Engineer: The target is subunit 5 of the mammalian actin-related protein 2/3 complex, which nucleates branched actin filaments.

Target sequence: MLRAFHAALRNSPVNTKNQAVKERAQGVVLKVLTNFKSSEIEQAVQSLDRNGIDLLMKYIYKGFEKPTENSSAVLLQWHEKALAVGGLGSIIRVLTARKTV

Starting nanobody: QVQLVESGGGSVQAGGSLRLSCAASGRISSFNLVAWFRQAPGKERENVAVILIKFGRPYYAESVKGRFTISRDNAKNTVYLQMNSLKPEDTAVYYCAAVRFDFDDDDYDGEFFYWGQGTQVTVSS

Structure prediction before any mutation:
Amino acid sequence: MLRAFHAALRNSPVNTKNQAVKERAQGVVLKVLTNFKSSEIEQAVQSLDRNGIDLLMKYIYKGFEKPTENSSAVLLQWHEKALAVGGLGSIIRVLTARKTV
Amino acid sequence: QVQLVESGGGSVQAGGSLRLSCAASGRISSFNLVAWFRQAPGKERENVAVILIKFGRPYYAESVKGRFTISRDNAKNTVYLQMNSLKPEDTAVYYCAAVRFDFDDDDYDGEFFYWGQGTQVTVSS
Repeated sequence: MLRAFHAALRNSPVNTKNQAVKERAQGVVLKVLTNFKSSEIEQAVQSLDRNGIDLLMKYIYKGFEKPTENSSAVLLQWHEKALAVGGLGSIIRVLTARKTV
Repeated sequence: QVQLVESGGGSVQAGGSLRLSCAASGRISSFNLVAWFRQAPGKERENVAVILIKFGRPYYAESVKGRFTISRDNAKNTVYLQMNSLKPEDTAVYYCAAVRFDFDDDDYDGEFFYWGQGTQVTVSS
């Protein structure tokens, strides 16, 4: 799980305008996030550096806007843990960034 | 074009309370979040509280946790900041900000952040 999590974030297509590529990457990330047990989320979040936290937050917010099959409940758990590490500043950085996922 | 108008600022003695309002000209349900910031003289602007509009989920800076409450009223297109147990350190201009981000339009270079004009809060000893 943790290796798949890091791999999904490492390969994020933030420098492309190809929406099909971005949507496929979002789908991969969301599937990885939903496969974690609730007890495992904190450790996974704590394994990320600041750039990783910001990237995870971008995927969380995109998933809030385009929910799938009750994904919002899972994403709220991830958001809570990510915010605990990244602080309120991470929210603003993510939502004002020029490049999106 | 969205406009945000803060109100409810003023002067109060330490230990007192104020309730700030942030009224939006459009539907607040269209925002990802609304946030309160503050800026004291000679200091950098800091984020005080955030509410995720879709879920009503609030988050706070440690310096205000337990004393401040952010809430929303979608019917009135308004976000509130209830400030209790005020301290002189809370003296600042308070700004509301809202974020609307369109994940489907990567070519849009317009504004994602909408700011109010600010409201002064002064807490005296």

What is the site like?

Analyst: It is mostly helical, with hydrophobic residues such as F64, L88 and L95 alongside charged ones such as K62 and E65. Numbering is sequential along each chain, not an antibody scheme. All structures and binding changes here are computed, not measured.

Engineer: What is predicted for binding with the nanobody's Y59L, in CDR2?

Analyst: Decline. Y59 hydrogen-bonds to the target's H79 and rests against H79 and L83. The variant cannot be placed reliably, but leucine lacks both ring and hydroxyl, so either loss could matter.

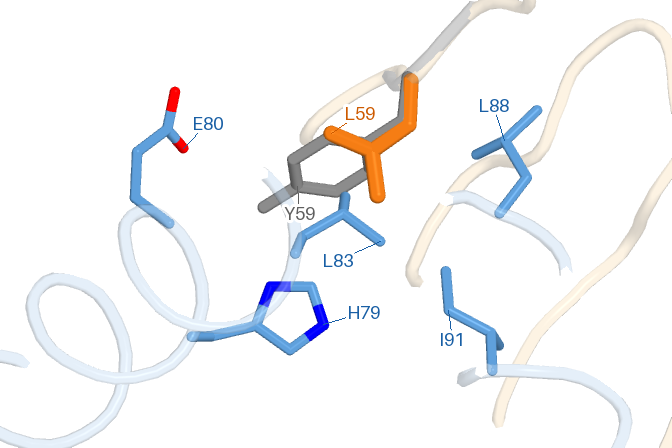
Y59L overlaid on the earlier pose near H79 and L83, with the old side chain gray, the new orange and target residues blue. In every panel, a dashed line is a polar contact in that particular model; the description keeps to bonds found in a majority of the models.

Engineer: How does F103Y, in CDR3, compare with the template, our best design so far?

Analyst: It is predicted to bind more weakly. F103 lies against the target's Y61, K62 and E65. The variant's pose is uncertain, though there may be little room for a hydroxyl.

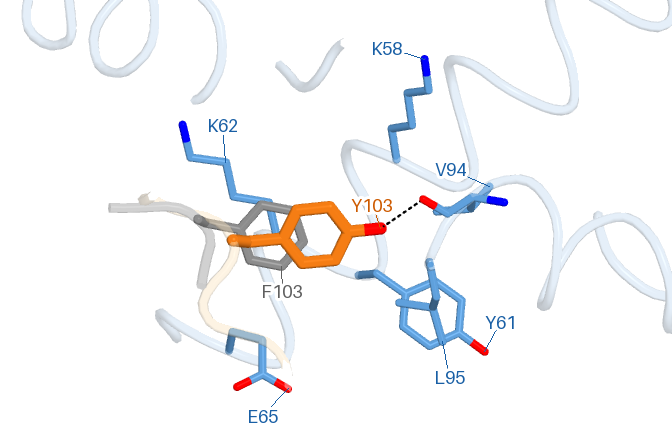
F103Y beside the target's Y61, K62 and E65.

Engineer: Does pairing D104Y with D106G in CDR3 leave binding unchanged?

Analyst: Yes, roughly, as modelled. Y104 trades a salt bridge to the target's K66 for packing along K62, E65 and K66. G106 gives up a salt bridge to K22 and a hydrogen bond to T100, which it now only grazes. The binder's D102 also comes near the like-charged target E65. Gains and losses may cancel, and the template stays.

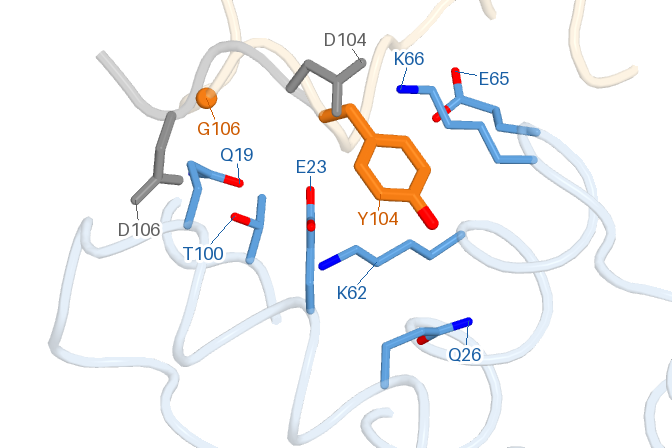
D104Y and D106G with the target's K62, E65, K66 and T100.

Engineer: Is F55N, in CDR2, better, worse or the same for binding?

Analyst: Worse, by prediction. F55 covers the target's F64, S72 and L76. No dependable pose emerges with asparagine, which is probably too small and polar for that largely hydrophobic patch.

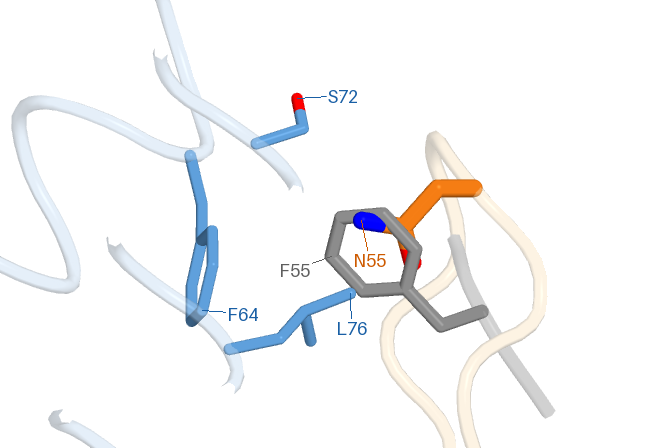
F55N near the target's F64, S72 and L76.

Engineer: True or false: with Y59Q, the nanobody no longer binds as well as the template.

Analyst: True, predicted binding falls sharply, and the pose is unresolved. Glutamine can hydrogen-bond, yet like leucine it falls short, suggesting that the ring against the target's H79 and L83 matters.

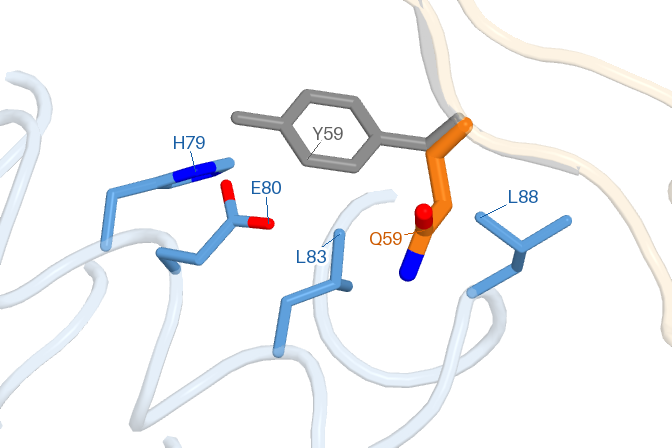
Y59Q overlaid on the earlier pose, near the target's H79 and L83.

Engineer: Would F103N bind less well than the template?

Analyst: Yes, less well in the prediction, with no trustworthy placement. Asparagine presumably cannot replace the ring's broad contact with the target's Y61, K62 and E65.

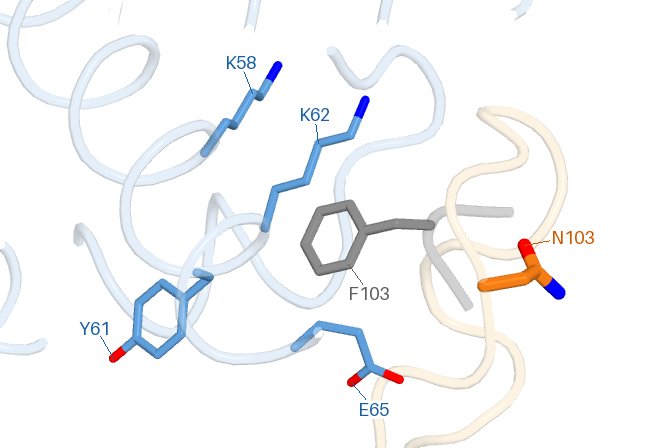
F103N with the target's K58, Y61, K62 and E65.

Engineer: Give me a verdict on the predicted effect of L33I in CDR1 with Y108K in CDR3.

Analyst: Improvement. I33 keeps leucine's contact with the target's L95 and adds I91. Y108 has no consistent partner, whereas K108 leans on A97 and hydrogen-bonds to the backbone of L95 and A97, where a helix ends and exposed carbonyls could suit lysine. Either mutation may be responsible, and both enter the template.

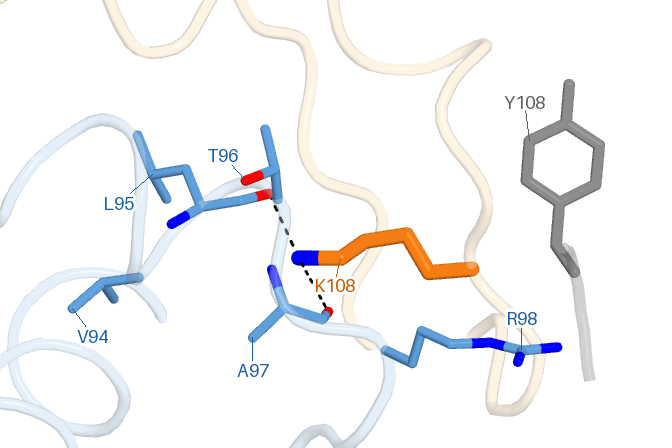
Y108K near the target's L95 and A97, with the old binder overlaid on the new pose.

Engineer: How does R57F in CDR2, together with F103W, compare with that template?

Analyst: It is expected to bind far more weakly. R57, which starts out salt-bridged to the target's E80, touches L76 in this template. Phenylalanine removes its charge, while tryptophan may crowd the target's Y61, K62 and E65. The pose is unreliable, and this trial cannot apportion blame.

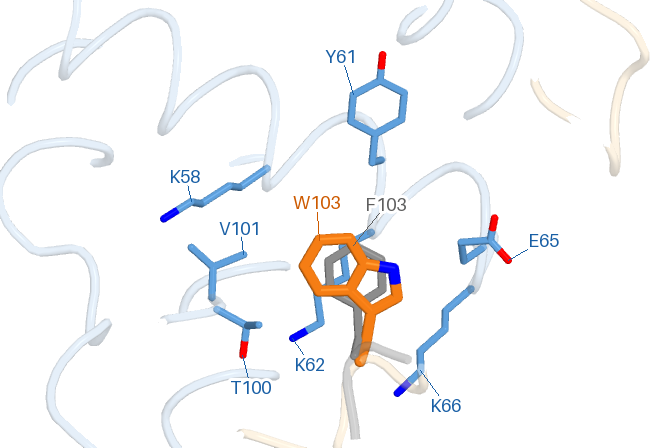
F103W beside the target's Y61, K62 and E65.

Engineer: Does F113L, in CDR3, leave binding unchanged?

Analyst: No, predicted binding goes up, and L113 joins the template. Phenylalanine touches the target's I92 and T96, while leucine keeps only T96. The contacts do not explain the gain.

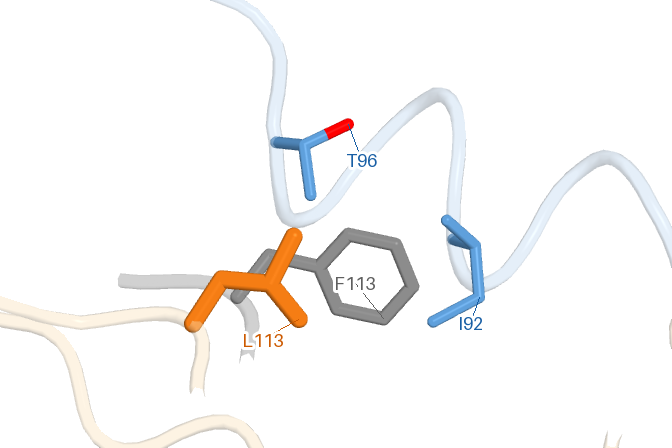
F113L with the target's I92 and T96.

Engineer: Is L52S, in CDR2, better, worse or the same?

Analyst: Much worse, as computed. L52 nestles against the target's F64 and H79. The variant has no settled pose, but small, polar serine would likely leave a gap beside those rings.

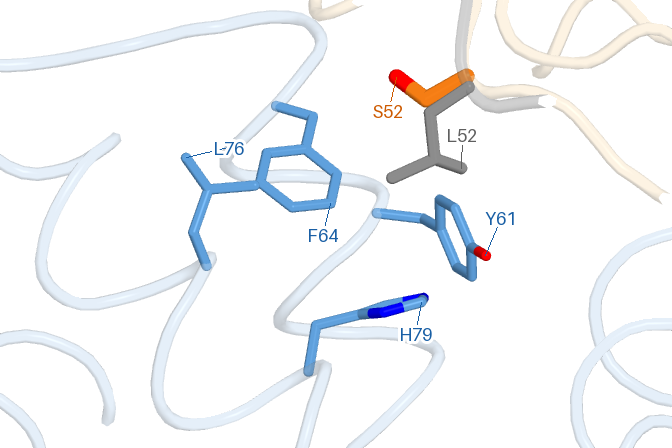
L52S near the target's F64 and H79.

Engineer: True or false: F103H weakens binding relative to the template.

Analyst: True, predicted binding drops steeply and the placement is doubtful. Histidine offers the target's Y61, K62 and E65 a smaller, more polar ring, so aromaticity alone seems insufficient.

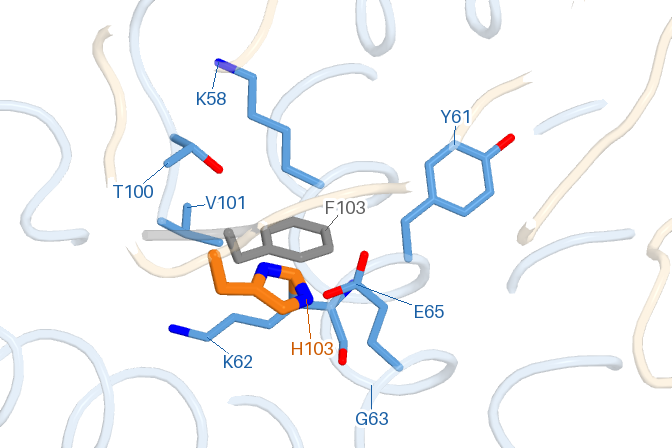
F103H among the target's Y61, K62 and E65.

Engineer: Would F103R with D106G bind less well?

Analyst: Yes, far less well by prediction, with no credible pose. D106 only brushes the target's K17 in this template, while F103 still lies on Y61, K62 and E65. Other trials make losing phenylalanine the likelier cause, though this pair does not isolate it.

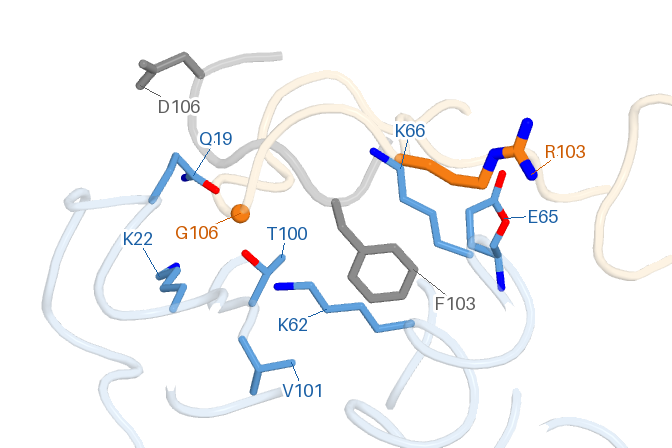
F103R and D106G overlaid on the earlier pose, near the target's K22, K62, E65 and T100.

Engineer: Briefly, what is the predicted consequence of V50T, in CDR2?

Analyst: A large decline. V50 sits against the target's L88 and I91. The variant's pose is unclear, but threonine has nearly valine's shape, which points to the cost of burying a hydroxyl among hydrocarbons.

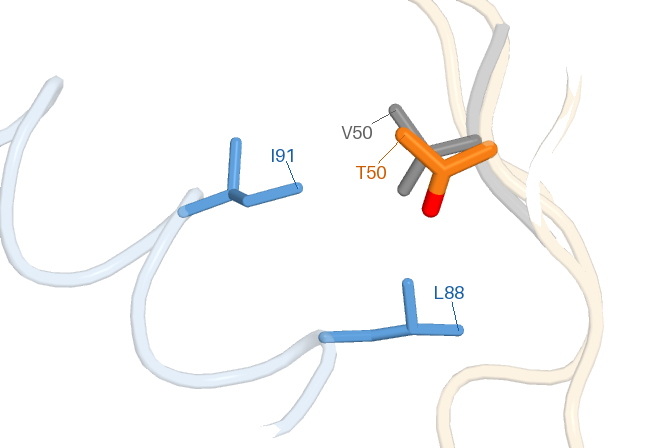
V50T beside the target's L88 and I91.

Engineer: How does L52K bind compared with the template?

Analyst: Far more weakly in the model, and without a firm placement. Lysine brings charge where leucine meets the target's F64 and H79. Taken with serine, it suggests this position needs hydrophobic bulk.

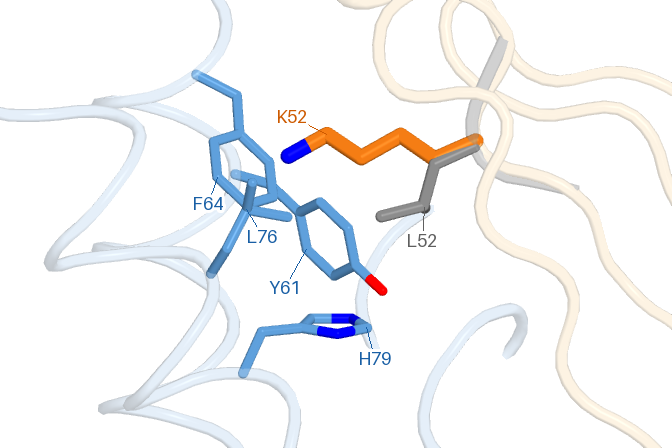
L52K overlaid on the earlier pose, near the target's F64 and H79.

Engineer: Does D104Y with D105W, both in CDR3, leave binding unchanged?

Analyst: No, modelled binding rises, and both join the template. Here D104 only skims the target's Q19, whereas Y104 spreads over E23, K62, E65 and K66, whose side-chain stems can support a ring. D105 grazes T100, and W105 finds no lasting partner. Tyrosine is the plausible contributor, but it is never tried alone, and its pairing with D106G on an earlier template comes out about even.

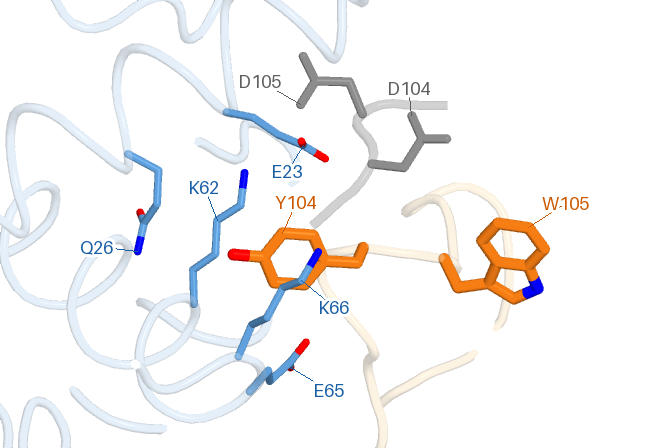
D104Y and D105W near the target's E23, K62, E65 and K66, with the old binder overlaid on the new pose.

Engineer: Is K54V, in CDR2, better, worse or the same?

Analyst: Worse, according to the prediction. K54 hydrogen-bonds to the backbone of the target's F64, which valine's side chain cannot do, and V54 makes no stable contact. The binder's L52 also loses H79, and K108's new contact with A97 apparently does not compensate.

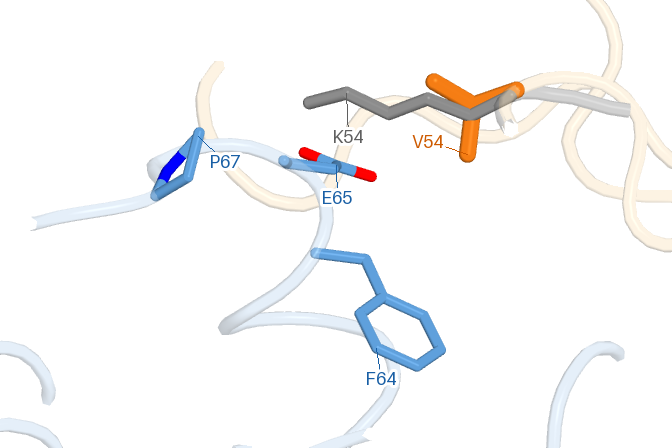
K54V near the target's F64, E65 and P67.

Engineer: Which design is best overall?

Analyst: The one carrying L33I, D104Y, D105W, Y108K and F113L. It is predicted to bind far better than the start, with a confidently modelled interface.

Final sequence: QVQLVESGGGSVQAGGSLRLSCAASGRISSFNIVAWFRQAPGKERENVAVILIKFGRPYYAESVKGRFTISRDNAKNTVYLQMNSLKPEDTAVYYCAAVRFDFYWDDKDGEFLYWGQGTQVTVSS

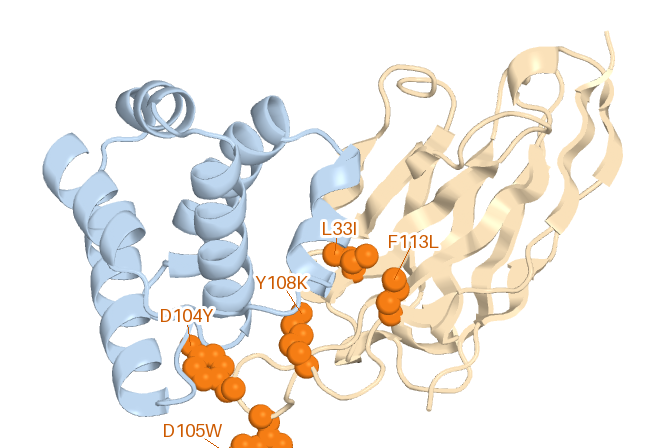
The final complex, with the target pale blue, the binder pale orange and side chains that differ from the start as orange spheres.

Engineer: So what does this target want from a binder?

Analyst: The predictions favor hydrophobic CDR2 side chains: V50 on the target's L88 and I91, L52 on F64 and H79, and F55 on F64 and L76. They favor tyrosine at binder position 59 against H79 and L83, lysine at 54 reaching the F64 backbone, and phenylalanine at 103 against Y61, K62 and E65.

The improved designs add I33 by the target's I91 and L95, K108 at the L95 and A97 backbone, L113 on T96 and Y104 across the charged patch, though only L113 is tested alone. The predictions argue against polar or charged replacements at binder positions 50, 52 and 55, losing the ring at 59 or the hydrogen bond at 54, and replacing F103, even with another aromatic.